Changing a nanobody against a possible GNAT family acetyltransferase

The target was a possible acetyltransferase of the GNAT family from Micrococcales, or perhaps one domain of it.

Target sequence: MRTDPPGPIRTLHDTELRELAGELVALQRRAYRVEAELIGDDRIPQLSETAAELIGADLVWKTVHDDPQVVAALAYSIEEGVLEIDRLVVDPAWHRRGLARALLASLPAMPTTVSTGRDNAPARALYASLRFTHIGDREVAPGLWVSDYARGRSGTRLHCSPST

Starting nanobody, with residues numbered sequentially along each chain: QVQLVESGGGLVQAGGSLRLSCAASGIDLRVYNLAWYRQDPGKQRALVARISTGGSTKYDDSVKGRFTISRDNAKNTVHLQMNSLKPEDTAVYYCNALNMANFRTYWGQGTQVTVSS

Here is the predicted structure of the unmutated complex.
Amino acid sequence: MRTDPPGPIRTLHDTELRELAGELVALQRRAYRVEAELIGDDRIPQLSETAAELIGADLVWKTVHDDPQVVAALAYSIEEGVLEIDRLVVDPAWHRRGLARALLASLPAMPTTVSTGRDNAPARALYASLRFTHIGDREVAPGLWVSDYARGRSGTRLHCSPST
Amino acid sequence: QVQLVESGGGLVQAGGSLRLSCAASGIDLRVYNLAWYRQDPGKQRALVARISTGGSTKYDDSVKGRFTISRDNAKNTVHLQMNSLKPEDTAVYYCNALNMANFRTYWGQGTQVTVSS
């Protein structure tokens, strides 16, 4: 039984992403299986995603491995100077090991946004604990609500300068 | 600029058929889950049919066996073949695209389907 820390965070290049896409799809499904059964799994986009769809989303992937297996992943894009986190998943067997926090800490220092299901209490608590601000909810399809979060939106705040 | 434009609605007799089409510009539907919703006066939009990028489908029970959703990624379109139409199918129909990576969603402006008895 492995008790050692997992390996370092990797940023996947295109060849690695194609090789790992099936495993990343499987990781997403393991993370959401129970909730999907409770809320109708055909409404959670990650549960219906194929490997081809995952590759075609044109995201940057960061992964954590318990060699050779991927045990956590974060995917993002950068648009007009804002980092948009699209995916953050941790294998249930690796929860409470700080992997989500480590992945988030590895991101560039810049304005950052993320969305998660409104009923995804653990994700919402994680983002709140990392000083993300809840900026609103959106109904992205009938009965499918997401909560939007942001951090660093006040990059020119007066509080960013020292008090004299 | 993203646009979804529905077409193919209209008036049809009960038992007849219509084919709805939804054409997209400004996005590539290949990476979107696609759906048709209906809206009755005074009610919320309700799912009629959806199709994933991988081709997996789901239908409302009231239309199973009568309606078929399909996608044509080369033409950047989604379709709803509506057979054996009933007066109860009368509604405004909307196409929807939902991006799985970032939860962006787009809606068409709707097309009226009226089924006369």

Every structure and binding outcome described here was predicted by computation rather than measured.

1. The first mutant, containing F103L, was predicted to bind more loosely than the starting design, our initial reference. Phe103, in the binder's CDR3 loop, had rested against the target's Ser115 and Val146 and made a backbone hydrogen bond to Arg138. With leucine there, the binder could not be placed reliably. Leucine is still hydrophobic, so this patch may prefer the broad, flat face of a ring.

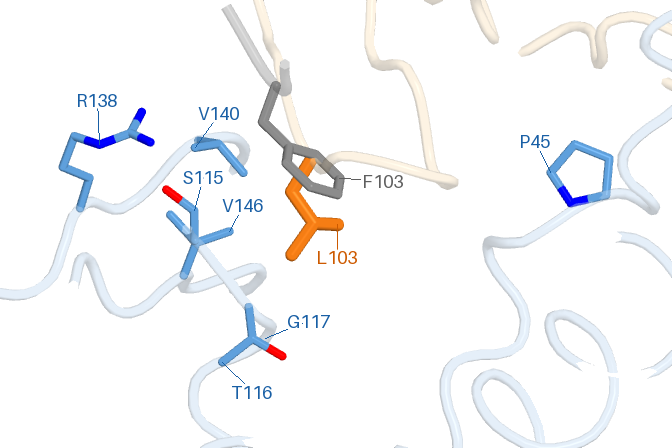
F103L is shown with the old side chain in gray, the new one in orange, and target residues including Ser115, Arg138 and Val146 in blue. Throughout, dashed lines are the polar contacts of just the one model drawn; the text counts only contacts that most of the models share.

2. Now consider N102Y, which greatly worsened predicted binding. Asn102, next door in CDR3, had only grazed the target's Asp86, and the mutant had no dependable pose for us to inspect. One reading is that a bulky ring did not fit beside that acidic residue: a light contact need not mean there is room to spare.

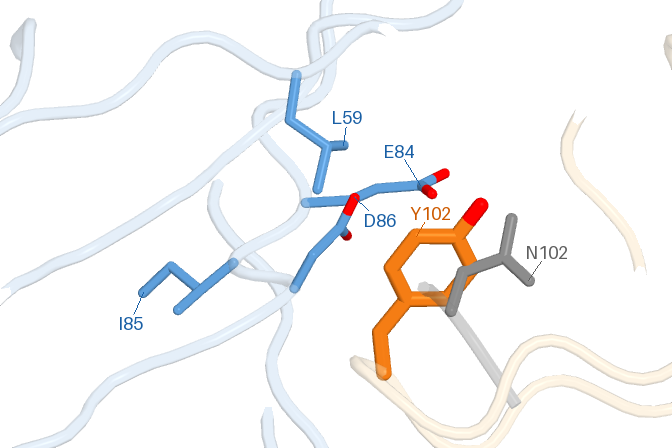
N102Y is shown with target residues Glu84, Ile85 and Asp86.

3. Mutant R104T gave a predicted loss of affinity. Arg104 of CDR3 had formed a salt bridge with the target's Glu84, and with threonine the binder's placement became uncertain. Threonine is short and uncharged, so the likely cost was the loss of a positive charge that could reach the glutamate.

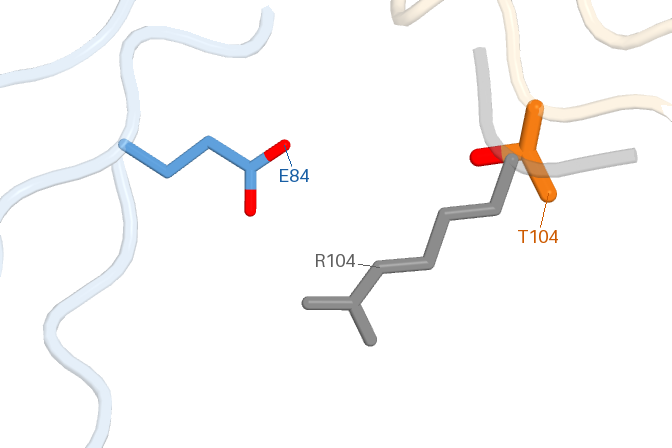
R104T is shown with the target's Glu84.

4. With L98D, the computed affinity for the target fell sharply. Leu98, near the start of CDR3, had lain against the target's Val140, one hydrophobic side chain on another. No convincing complex emerged for the mutant. Aspartate is costly to pull out of water, and valine offers its charge nothing in return, which plausibly explains the drop.

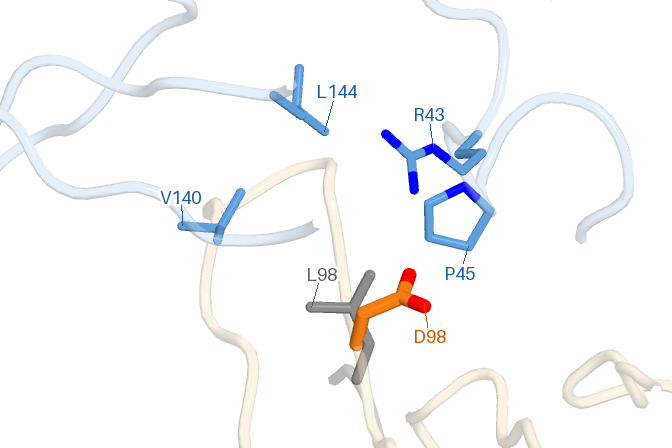
L98D is shown with target residues Pro45, Val140 and Leu144.

5. The sequence containing T105S was predicted to bind about as tightly as the reference. Thr105 of CDR3 had touched the target's Val140 and hydrogen bonded to its backbone, and serine did both as well. The methyl group that distinguishes threonine apparently contributed little, and the change was not kept.

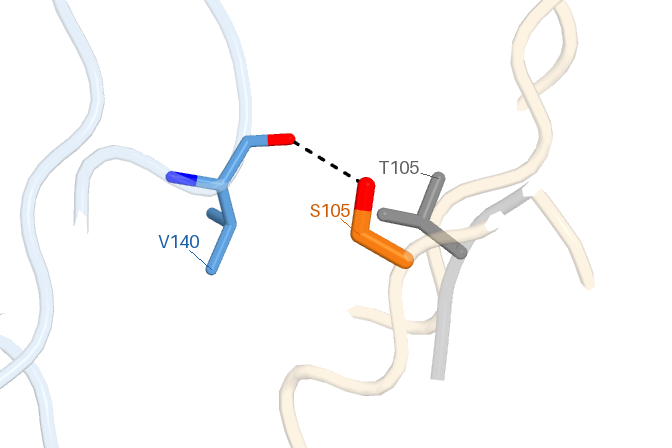
T105S is shown with the target's Val140.

6. Next take V31A/T53R, which left modelled binding much as it was. Position 31, in CDR1, made no lasting contact as either valine or alanine. In CDR2, Thr53 had also been idle, whereas Arg53 formed salt bridges with the target's Glu49 and Glu53, leaned on Pro45 and Glu49, and hydrogen bonded to the backbone of Pro45. These contacts do not explain the lack of a gain. The starting design remained the reference.

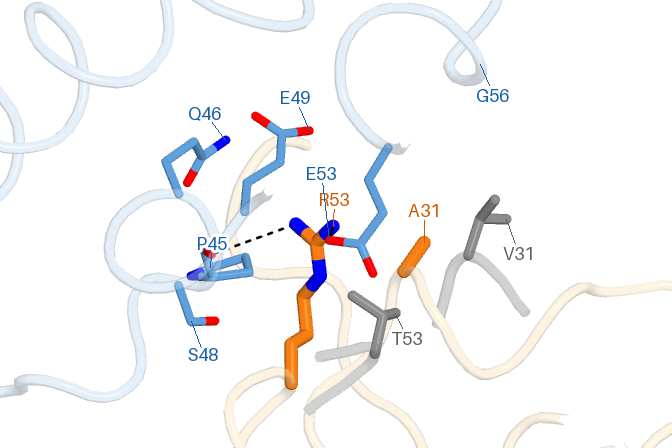
V31A/T53R is shown with target residues Pro45, Glu49 and Glu53.

7. Mutant A101Y brought a large gain in predicted affinity and became the reference. Ala101 of CDR3 had scarcely reached the target's Asp86. Tyrosine settled against Pro45, Gln46, Glu49 and Arg87 of the target, and hydrogen bonded to the last two. It probably suited this mixed surface because it offers both a ring to fill space and a hydroxyl for charged neighbours.

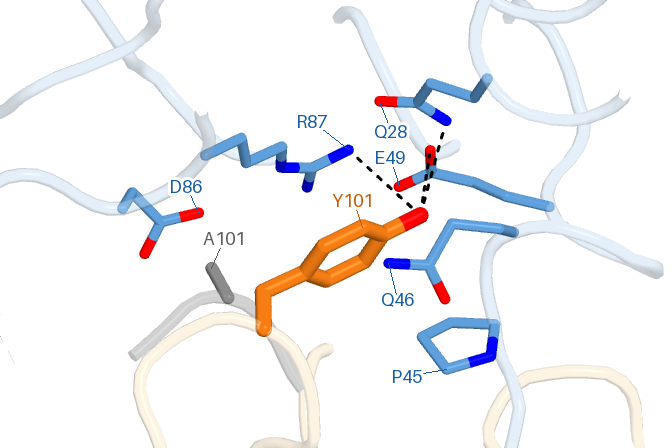
A101Y is shown with target residues Pro45, Gln46, Glu49 and Arg87, the old binder laid onto the new pose.

8. With T105L, predicted affinity rose, and this change was carried forward too. Leucine gave up the hydrogen bond to the backbone of the target's Val140 but stayed in contact with that residue. Elsewhere, the binder's Arg30, Leu47 and Arg104 gained packing against the target's Glu53, Pro142 and Glu84, respectively. Meanwhile its Tyr37 and Met100 lost touch with the target's Pro142 and Arg43, and its Arg50 lost a salt bridge to Asp42. A larger hydrophobic partner may suit Val140, although the wider rearrangement could also have contributed.

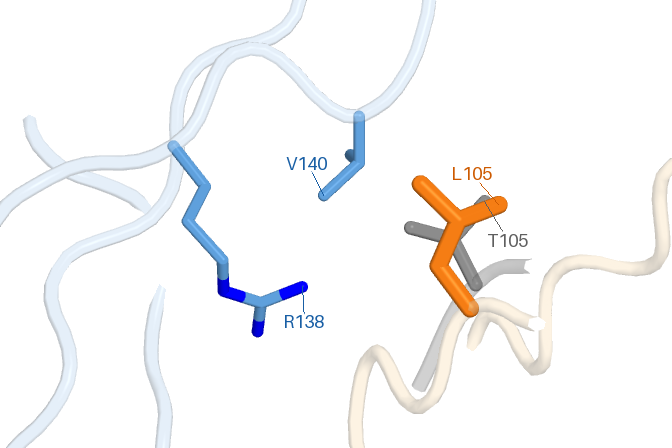
T105L is shown with target residues Arg138 and Val140.

9. The sequence containing R104K bound with essentially unchanged tightness in the prediction, so the reference stood. Lysine kept the salt bridge to the target's Glu84, without arginine's additional packing. The binder's Ser52 and Ser56 picked up hydrogen bonds to the target's Asp42, while its Tyr101 stopped packing against Glu49. Set beside the threonine result, this suggests that position 104 mainly needed a positive charge on a long side chain.

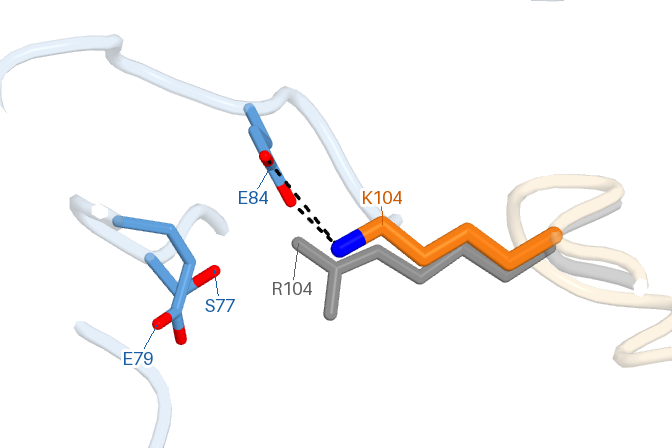
R104K is shown with target residues Ser77, Glu79 and Glu84.

10. Consider N33D, which made little difference to computed binding and was not retained. Asn33 of CDR1 had no stable partner, and aspartate formed a salt bridge with the target's Arg43. Such a pair may only just repay the cost of taking its charges out of water.

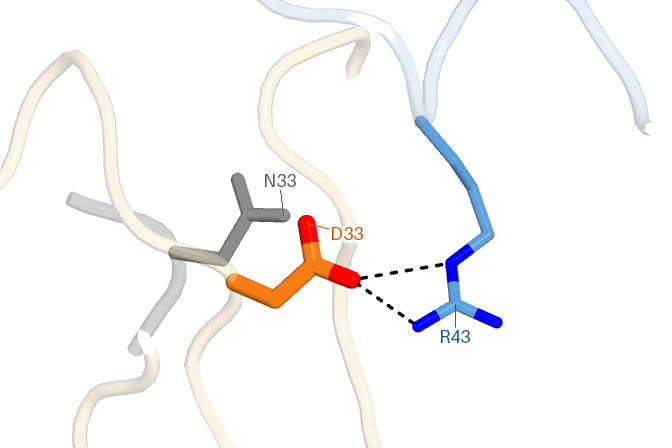
N33D is shown with the target's Arg43.

11. Mutant L98I/Y101R showed a large loss of predicted affinity. In the reference, Leu98 had met the target's Val140, and Tyr101 now lay among the target's Tyr32, Leu47, Glu49 and Arg87. The mutant could not be positioned with any certainty. Isoleucine branches closer to the backbone than leucine, and arginine might bring a positive charge near Arg87. Either could have hurt, and this pair cannot tell us which.

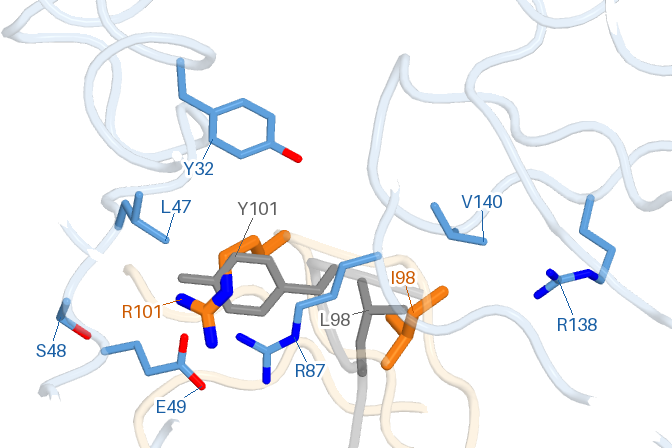
L98I/Y101R is shown with target residues Tyr32, Glu49, Arg87 and Val140.

12. With L98F/Y101S, the expected affinity fell steeply, and again no trustworthy pose emerged. Phenylalanine may have crowded the spot beside the target's Val140, while serine would be too short to cover the surface that tyrosine had reached around Glu49 and Arg87. The second idea fits the earlier difference between alanine and tyrosine, but neither change was tested alone.

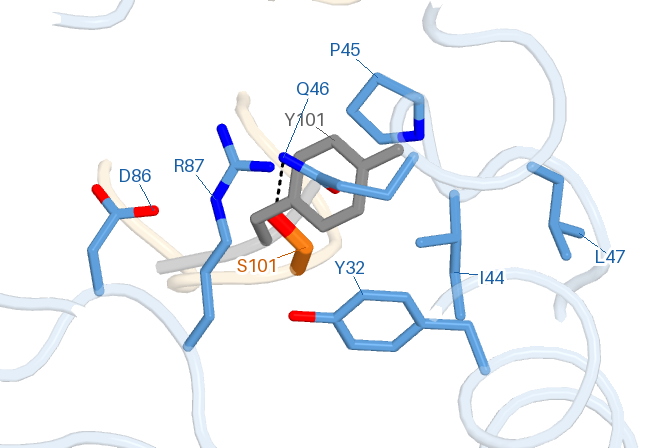
Y101S is shown with target residues Tyr32, Leu47 and Arg87.

13. The sequence containing V31Y/R104K was predicted to bind more tightly, and it became the reference. Where Val31 had made no lasting contact, Tyr31 lay against the target's Glu53 and Ala57 and hydrogen bonded to the backbone at Glu53, Gly56 and Ala57. Lys104 preserved the salt bridge to the target's Glu84. Because R104K alone had been neutral on the same reference, the gain probably came from tyrosine, which let CDR1 reach this helical stretch.

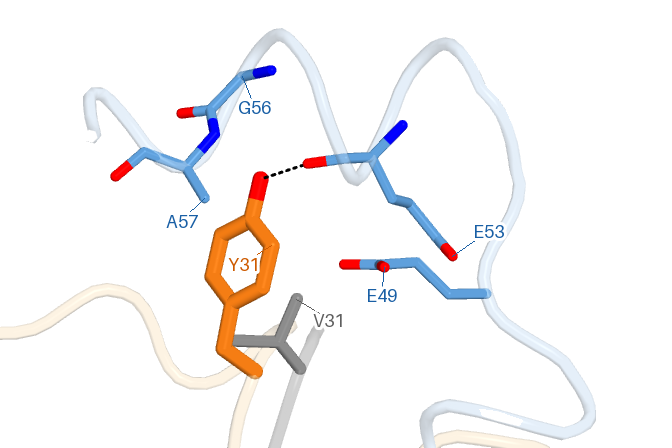
V31Y is shown with target residues Glu53, Gly56 and Ala57.

14. Now take L98D on this reference, which again made predicted binding far worse. Leu98 had still been resting on the target's Val140, and aspartate left the binder without a well-defined placement. The contacts acquired since the start apparently could not compensate for a charge at this hydrophobic spot.

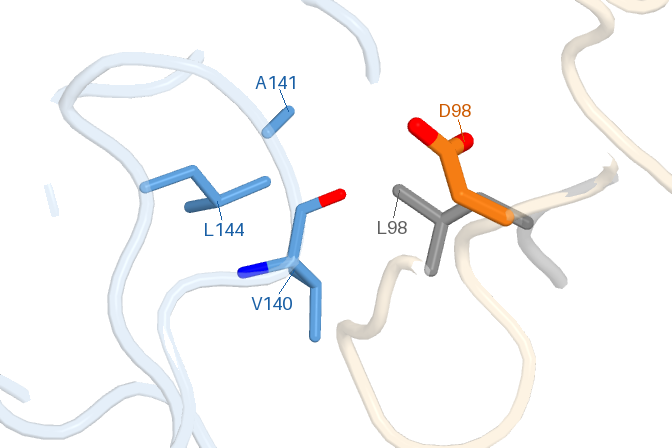
L98D is shown with target residues Val140, Ala141 and Leu144, the mutant laid onto the earlier design's pose.

15. Mutant N33D/K104R came out about level in predicted affinity, and the reference stayed. This time Asp33 merely brushed the target's Arg43, as asparagine had. Arg104 kept the salt bridge to the target's Glu84, packed against it, and added a bridge to Glu79. The extra pairing brought no evident benefit, in keeping with the earlier neutral results at both positions.

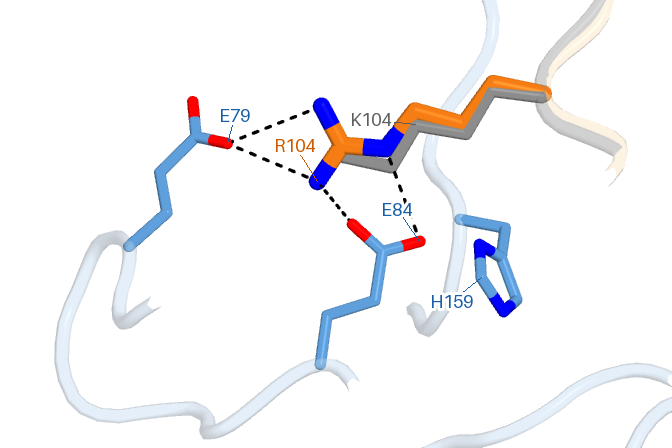
K104R is shown with target residues Glu79, Glu84 and His159.

16. With Y31R/L105V, modelled affinity fell. Arg31 still touched the target's Ala57 but lacked tyrosine's hydrogen bonds to the backbone. It formed a salt bridge with the target's Asp86, at the price of lying near the similarly charged Arg87. Val105 stayed against the target's Val140, while the binder's Tyr37 regained contact with Pro142 and its Asn102 lost packing against Asp86. Lost hydrogen bonds, repulsion and the smaller side chain at position 105 are all possible causes.

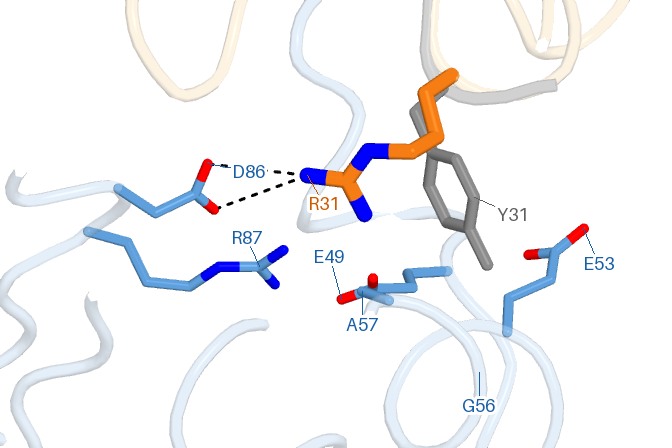
Y31R is shown with target residues Glu53, Ala57, Asp86 and Arg87.

17. The sequence containing Y31P/N102T was predicted to bind more loosely. Proline made none of tyrosine's contacts with the target's Glu53, Gly56 and Ala57. In the reference, Asn102 had both touched the target's Asp86 and hydrogen bonded to it, and threonine kept only the packing. Both changes removed hydrogen bonding, so either or both may have been responsible.

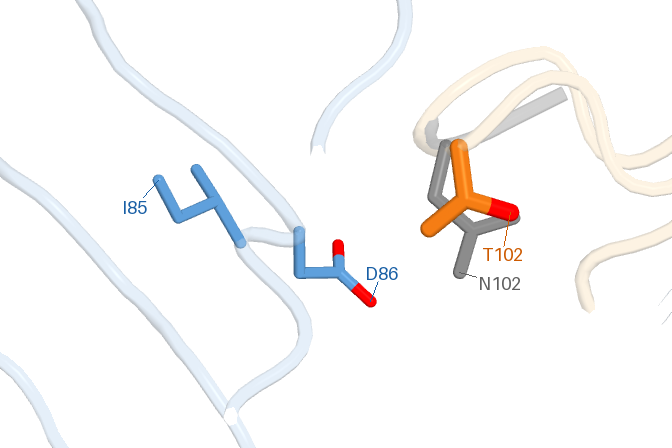
N102T is shown with target residues Ile85 and Asp86.

The best design overall was therefore mutant 13. It carried V31Y/A101Y/R104K/T105L, had a confidently modelled interface, and was predicted to bind far better than the start.

Final sequence: QVQLVESGGGLVQAGGSLRLSCAASGIDLRYYNLAWYRQDPGKQRALVARISTGGSTKYDDSVKGRFTISRDNAKNTVHLQMNSLKPEDTAVYYCNALNMYNFKLYWGQGTQVTVSS

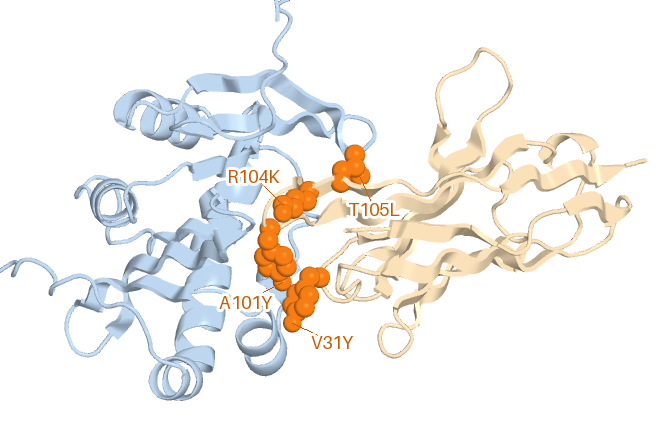
The whole final complex is shown with the target in pale blue, the binder in pale orange, and the side chains that differ from the start as orange spheres.

So what did this target want from a binder? The predictions favored an interface carried mostly by CDR3. On its hydrophobic side, that meant leucines at binder positions 98 and 105 against the target's Val140, and phenylalanine at 103 against Ser115, Thr116 and Val146. The binder's Met100 lay against the target's Pro45 and Leu144, but was never varied.

On the more polar side, they favored tyrosine at 101, the one single change to give a large gain, packing and hydrogen bonding in the region around the target's Glu49 and Arg87. They also favored asparagine at 102 beside the target's Asp86, either lysine or arginine at 104 for Glu84, and a CDR1 tyrosine at 31 to reach the target's backbone from Glu53 to Ala57.

The predictions argued against aspartate at binder position 98, a bulky ring at 102, and removing the ring at 103 or the charge at 104. Replacing either tyrosine also fared poorly, though always alongside another change. Extra salt bridges brought no clear predicted gain, and the changes that did were those adding larger hydrophobic or aromatic side chains where the target had a surface to receive them.